Client: What surface does this nanobody cover on its target, a putative archaeal snRNP Sm-like protein?

Consultant: It covers the end of a helix, the loop after it and neighboring strands. Every outcome here is a prediction drawn from modeled target–binder complexes, not a measurement.

Client: These are the starting sequences, each numbered sequentially rather than by an antibody scheme.

Target: MTRPFDELTKVLGQQVLVRLKGDRIVRGTLASFDVHLNIILENAEELANNEEQSVKEKYPKIMVRGDNIIFIAL

Nanobody: QVQLQESGGGLVQAGGSLRLSCAASGRTDDIIAMGWFRQAPGKEREFVAAIYWKSGSTKYVDSVKGRFTISRDNSKNTVYLEMNSLKPEDTAVYYCGAIIDATGLITEPEEYDYWGQGTQVTVSS

In silico complex, binder last:
């Protein structure tokens, strides 16, 4: 049985997509995470929640608080 | 519980190349990442390059991008640093580090749980 944090470890250094509270979408390189699922994303892009998913904003590095994460697409 | 052994350092002319190796032994199944740091006389240890063990993704300090390449051989638990177009400012002791319990960034030396003894690289003009 694979534990959820083991799956996150496998994608460290790779791009992930994160669904946040408030219908917000961010993608970026997963640089780190902790036991509370706070994550660091590098070269992050917030996407418009529309069919085109155009880039709304770019960030060189952000931390996303775990309590704002709905899911992480691996 | 992890031992790291660097090799491949030496004296080289500017513009030359070296390949460093770092072999990990002991309890290596939990390695998250391995990296290279360097320390010149009178300076702090600085990040050079690192590789995430599972994904193979790499990260470099800007000053070595395009000149240095980090790679791994998972079957030998070994990481390599290919150093090309060497400059006198690359002169330093190069240290291999390993992360077992990562909750921070691979560019930060404080996140590395184990270190090798270092190998000297000297680039003469």
């Amino acid at each position: 049985m694979t534990r959820p944090f083991d799956e996150l470890t496998k994608v460290l250094g790779q791009q992930v997509l994160v669904r946040l509270k408030g219908d917000r979408i961010v993608r970026g390189t997963l640089a780190s995470f902790d036991v509370h699922l706070n994550i660091i994303l590098e070269n992050a892009e917030e996407l418009a929640n529309n069919e085109e998913q155009s880039v709304k904003e770019k960030y060189p590095k952000i931390m996303v608080r775990g309590d704002n994460i709905i899911f992480i697409a691996l | 519980q992890v031992q790291l052994q660097e090799s491949g350092g030496g004296l080289v002319q500017a513009g030359g190349s070296l390949r460093l190796s770092c072999a990990a032994s002991g309890r290596t199944d939990d390695i998250i990442a391995m990296g290279w740091f360097r320390q010149a006389p009178g300076k702090e240890r600085e990040f050079v390059a690192a590789i995430y063990w599972k994904s193979g993704s790499t990260k470099y300090v800007d000053s070595v991008k395009g000149r240095f390449t980090i790679s791994r051989d998972n079957s030998k638990n070994t990481v390599y640093l290919e150093m090309n177009s060497l400059k006198p400012e690359d002169t330093a002791v190069y240290y291999c580090g390993a992360i077992i319990d990562a909750t921070g960034l691979i560019t930060e030396p404080e996140e590395y749980d184990y270190w090798g003894q270092g190998t000297q690289v000297t680039v003469s003009s």

Where do they meet?

Consultant: In the binder's CDR2, Y52 rests against target L12 and G13, and K54 against K10. Binder S55 and S57 hydrogen-bond to the target backbone, while K59 forms a salt bridge with target E42. In CDR3, T103 touches target D34, and L105 touches A31. This design is our initial baseline, and all mutations are in the binder.

Client: What happens with Y52W/S55T/A102V/G104N?

Consultant: It gives a large predicted loss. The mutant has no reliable pose, so its contacts are unknown. Every substitution adds bulk near the target, which may crowd the interface, but none can be singled out.

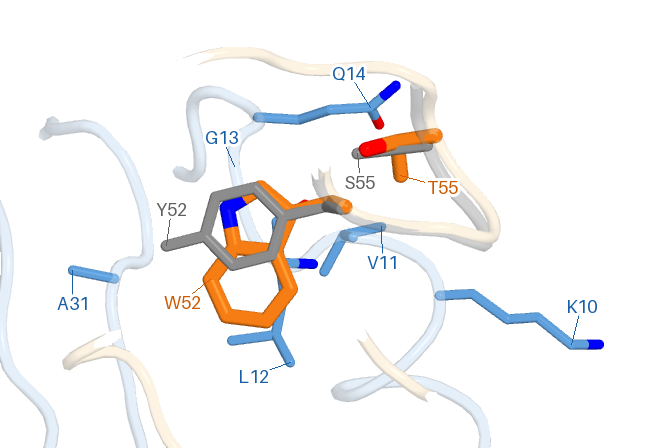
Y52W and S55T overlaid on the baseline pose near target L12, G13 and Q14, with old side chains gray, new ones orange and target residues blue. In every panel, a dashed line is a polar contact in that particular model; the text counts only contacts that most of the models share.

Client: And Y52F/S55K/S57T/G104N?

Consultant: The calculation strongly disfavors it, and placement is again uncertain. Both serines that bond to the target backbone change, along with the ring at 52 and a CDR3 glycine, leaving several possible causes.

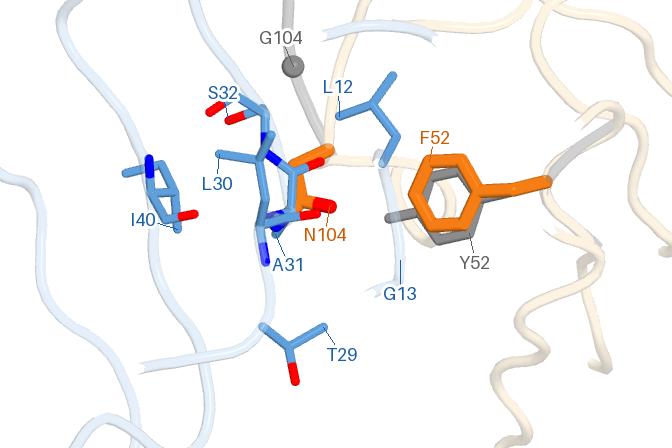
G104N and Y52F overlaid on the baseline pose near target L12, G13, A31 and S32.

Client: How about Y52V/K54R/S57D/T103S?

Consultant: Predicted binding is greatly reduced, with no dependable model of the complex. Valine removes the ring covering target L12, and aspartate brings charge toward the G13 backbone. Either might matter, but they aren't separated here.

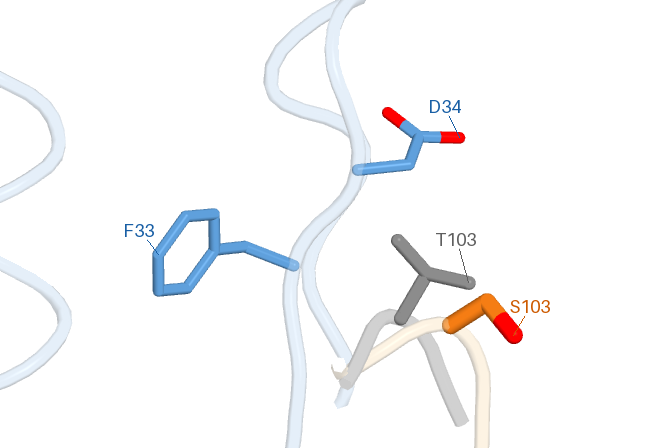
T103S overlaid on the baseline pose near target F33 and D34.

Client: What does I32Y/K54I/S55D/S57R do?

Consultant: It is predicted to be very harmful, and no convincing pose emerges. CDR1's I32, which only grazes target T9 and L12, grows larger, while both CDR2 serines become charged. The blame can't be divided.

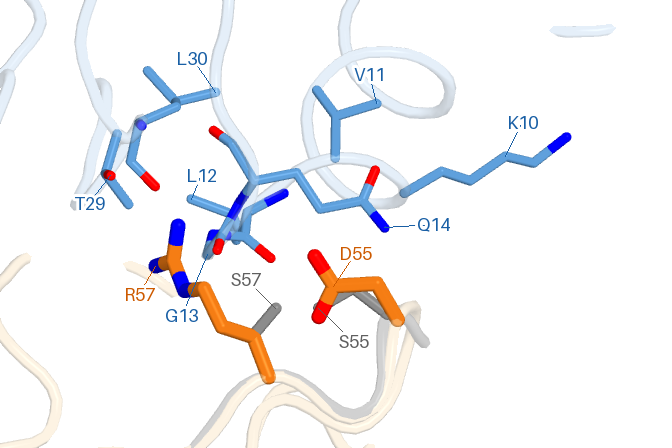
S55D and S57R overlaid on the baseline pose near target L12, G13 and Q14.

Client: What about S57Y alone?

Consultant: That is a large predicted loss. The serine sits against target G13 and bonds to its backbone, whereas the tyrosine mutant can't be placed confidently. I infer that a ring is too bulky so close to the target's main chain.

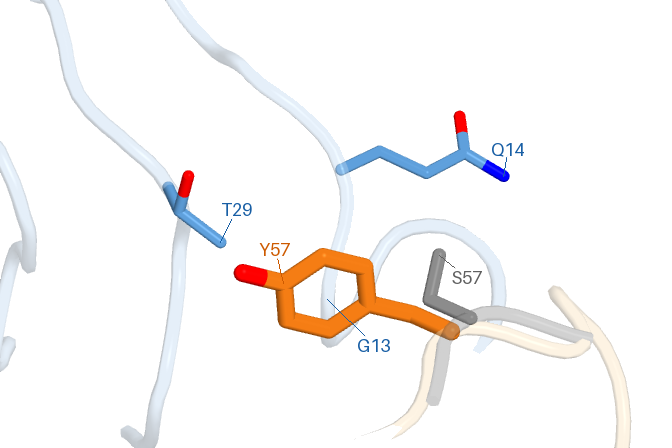
S57Y near target G13, Q14 and T29.

Client: And Y52T?

Consultant: It is predicted to impair binding severely, leaving the pose unresolved. A short threonine probably cannot replace the broad face that tyrosine presents to target L12 and G13.

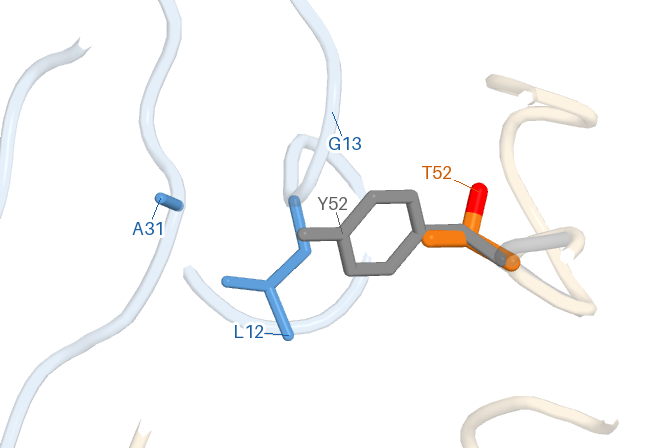
Y52T overlaid on the baseline pose near target L12, G13 and A31.

Client: How does T103A fare?

Consultant: It gives a predicted gain and becomes the baseline. Threonine touches target D34; alanine instead nestles against L12 and F33, and its backbone hydrogen-bonds to S32 and to the F33 backbone. Removing the branched side chain seems to let CDR3 approach that strand more closely.

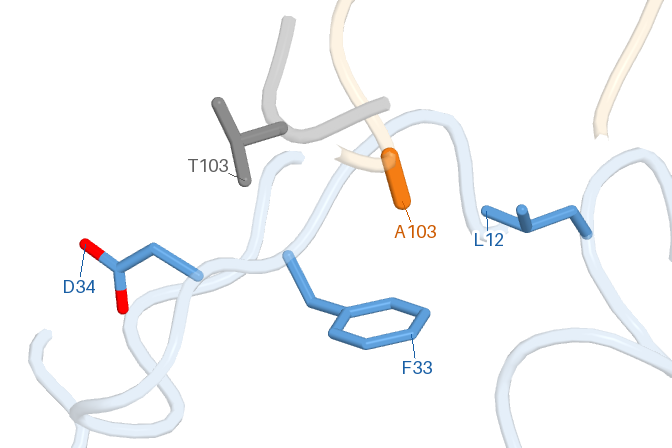
T103A near target L12, F33 and D34.

Client: With that carried forward, what about Y52N?

Consultant: The calculation heavily disfavors it and yields no trustworthy pose. Asparagine can hydrogen-bond, but a small polar amide is probably poor cover for hydrophobic target L12.

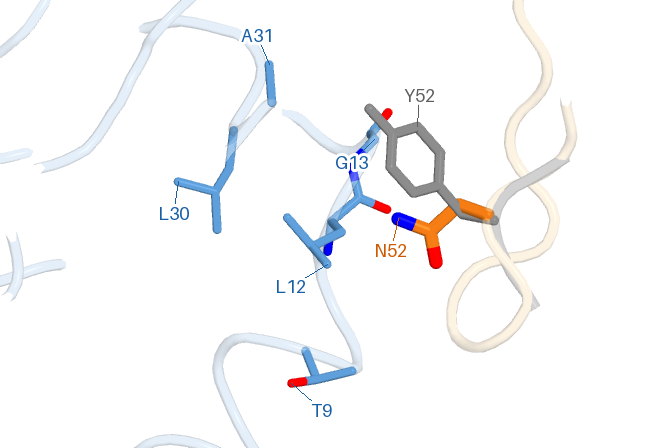
Y52N overlaid on the baseline pose near target L12, G13 and A31.

Client: And G104L?

Consultant: Predicted binding is sharply reduced. This CDR3 glycine just brushes target A31 and S32, and with leucine the placement becomes uncertain. Light contact need not mean spare room: leucine may collide with the strand or distort the loop.

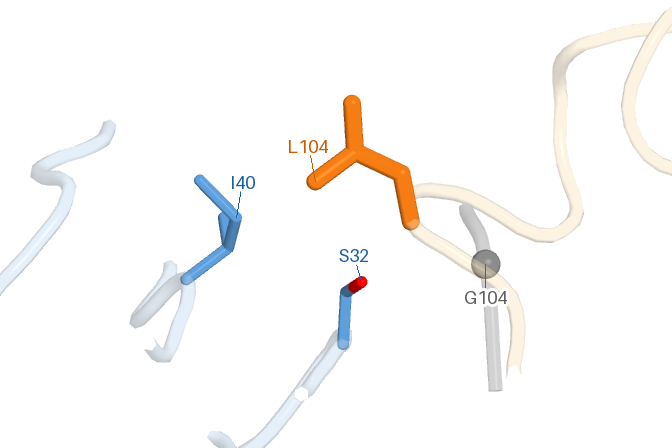
G104L overlaid on the baseline pose near target S32 and I40.

Client: What does S55A do?

Consultant: It causes a large predicted loss. Alanine keeps the contact with target Q14 but loses serine's hydrogen bond to the L12 backbone. Since only a hydroxyl is removed, that bond looks important.

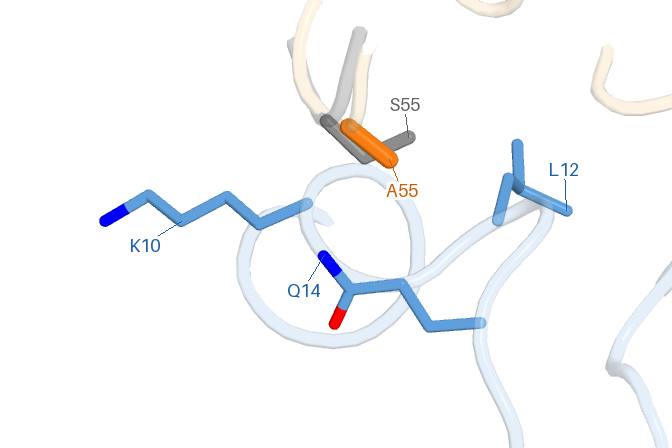
S55A near target K10, L12 and Q14.

Client: And Y52G?

Consultant: It is predicted to be very harmful, with no settled pose. Glycine leaves no side chain to cover target L12 and G13, and may also loosen CDR2.

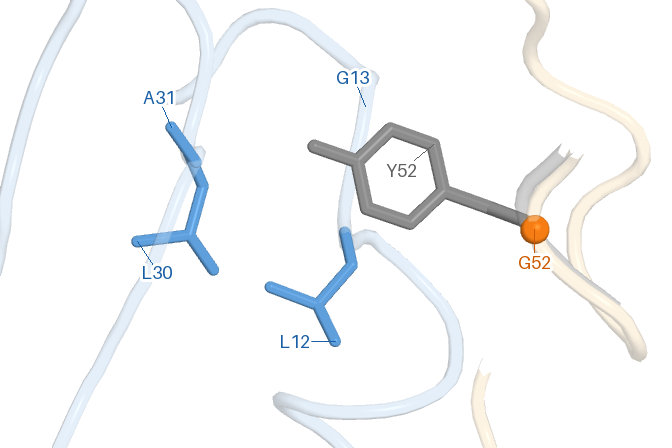
Y52G overlaid on the baseline pose near target L12, G13 and A31.

Client: What about Y52D/S55D/S57P/G104Y?

Consultant: The combination is strongly disfavored by the calculation, and its contacts can't be assigned. It removes the ring at 52 and the hydroxyl at 55 while enlarging 104, each resembling an earlier predicted loss. Proline may further constrain CDR2.

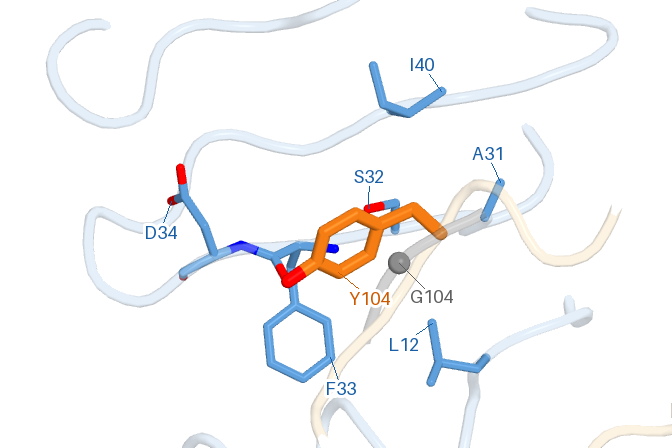
G104Y overlaid on the baseline pose near target A31, S32, F33 and I40.

Client: How does I99L come out?

Consultant: Predicted binding is improved, so it joins T103A in the baseline. Neither side chain at this CDR3 position touches the target steadily, but nearby contacts shift. Binder A102 now lies against target F33 and bonds to it backbone to backbone. Binder A103 keeps its own F33 bond and gains contact with D34, giving up its S32 bond and its packing against L12 and F33. Leucine presumably acts through the loop's shape.

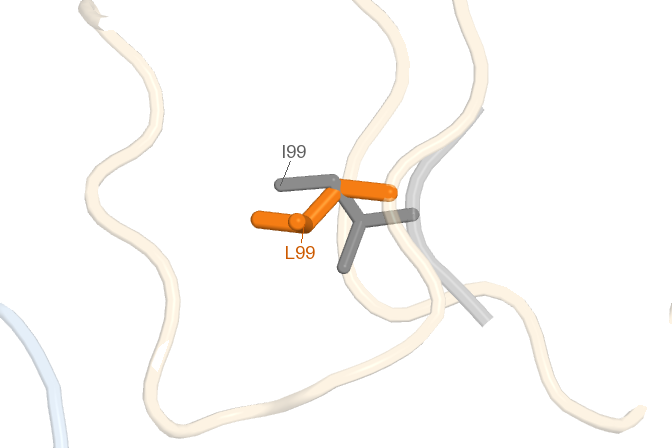
Close-up of I99L, with no target residue near enough to draw.

Client: And Y52I?

Consultant: It brings a large predicted loss and no reliable pose. In this baseline, tyrosine covers target L12 and G13 and also bonds to the A31 backbone. Isoleucine is hydrophobic but branched, so hydrophobicity alone seems insufficient.

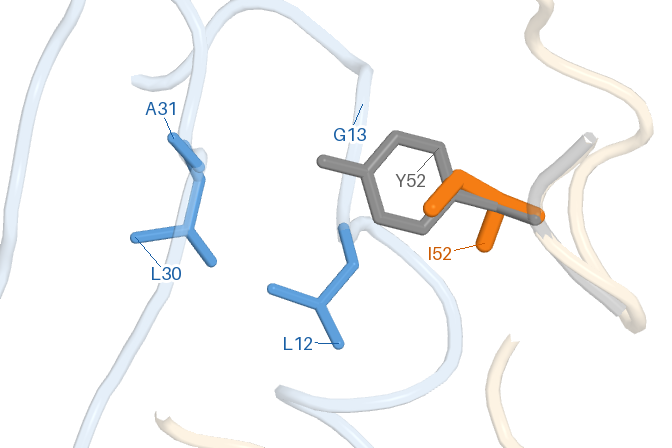
Y52I overlaid on the baseline pose near target L12, G13 and A31.

Client: What about S55W?

Consultant: It is predicted to impair binding greatly, and the complex is poorly defined. Tryptophan probably cannot fit beside target Q14 and reproduce serine's short hydrogen bond to the L12 backbone.

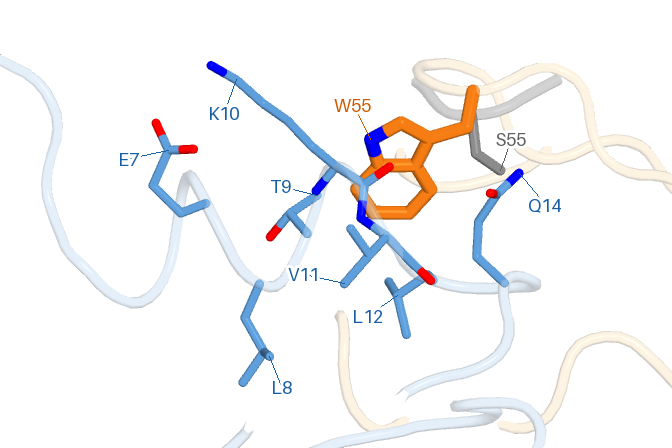
S55W overlaid on the baseline pose near target K10, L12 and Q14.

Client: And Y52F/I100L/T107D/E111R?

Consultant: The calculation favors it, and the whole set enters the baseline. Phenylalanine still covers target L12 and G13 but loses the A31 hydrogen bond, suggesting that the ring matters more than the hydroxyl. In CDR3, positions 100 and 111 make no lasting target contact before or after. Binder D107 comes near the like-charged target E42, where threonine had no steady contact. These contacts don't explain the gain, and no single mutation earns the credit.

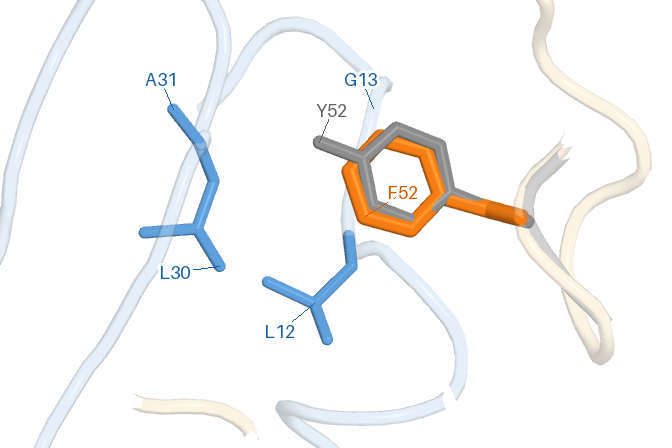
Y52F near target L12, G13, L30 and A31.

Client: What does G104A do?

Consultant: Predicted binding is essentially unchanged, and the baseline keeps glycine. Alanine skims target A31 and S32 just as glycine does, while binder D107 no longer sits close to target E42. A methyl group apparently fits where leucine does not.

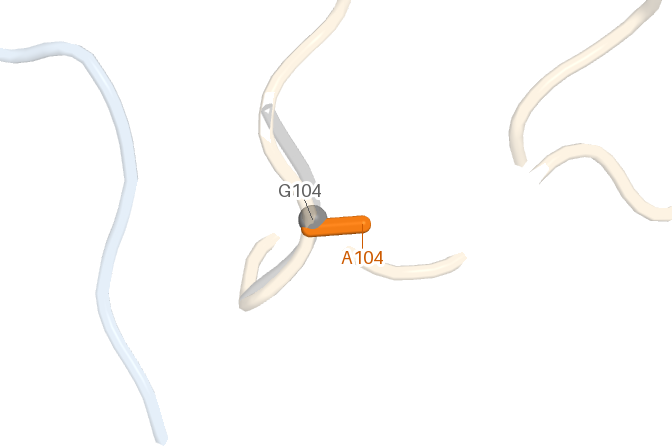
Close-up of G104A, with no target residue near enough to draw.

Client: How about E108L?

Consultant: It gives a predicted loss, so glutamate stays. Neither residue at this CDR3 position holds a steady target contact, leaving the result unexplained. Glutamate might support the loop or offer longer-range attraction to target K61, but that is conjecture.

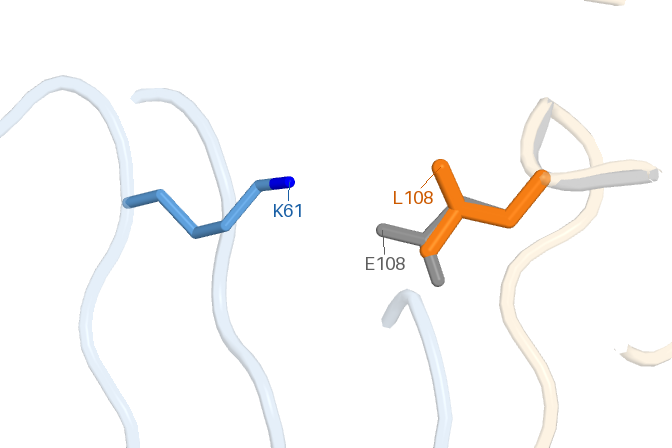
E108L near target K61.

Client: And S57A?

Consultant: It is predicted to be harmless but no real improvement, so serine remains. Alanine still rests against target G13 without the backbone hydrogen bond. Together with S57Y, this suggests that small size matters more here than the hydroxyl.

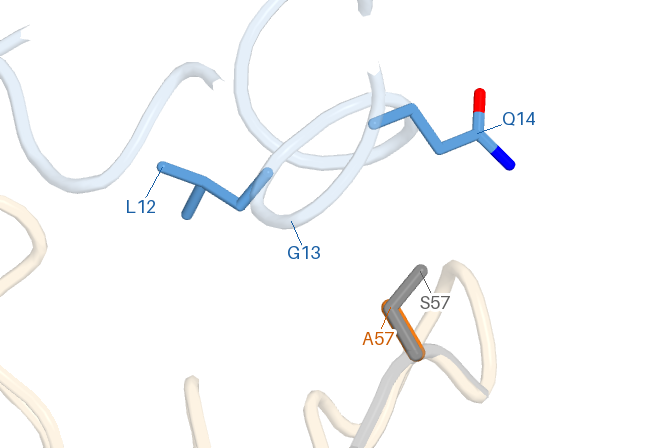
S57A near target L12, G13 and Q14.

Client: Which design is best overall?

Consultant: The one carrying Y52F/I99L/I100L/T103A/T107D/E111R. Its predicted binding is greatly improved over the start, and its modeled interface is confident.

Its sequence is: QVQLQESGGGLVQAGGSLRLSCAASGRTDDIIAMGWFRQAPGKEREFVAAIFWKSGSTKYVDSVKGRFTISRDNSKNTVYLEMNSLKPEDTAVYYCGALLDAAGLIDEPERYDYWGQGTQVTVSS

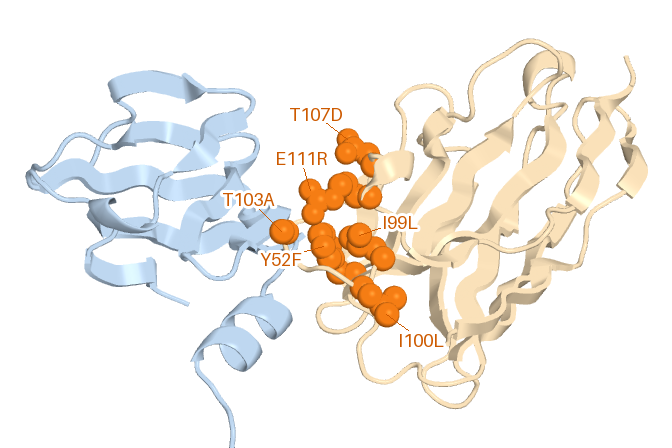
The whole final complex, with the target pale blue, the binder pale orange and side chains differing from the start as orange spheres.

Client: So what does this target want from a binder?

Consultant: The predictions favor close contact with its backbone in two regions. Over target L12 and G13, they favor a tyrosine or phenylalanine ring at binder 52, serine at 55 to bond with the L12 backbone, and a small serine or alanine at 57. Along target A31 to D34, they favor alanine at binder 103, which joins A102 in bonding to the F33 backbone, and glycine or alanine at 104. Behind the interface, leucine is favored at 99.

Binder K54 against target K10, K59 paired with E42, and L105 against A31 and I40 complete the modeled interface, though none is tested alone. The calculations argue against leucine at 108, nonaromatic residues at 52, loss of the hydroxyl at 55, and bulky side chains at 55, 57 or 104.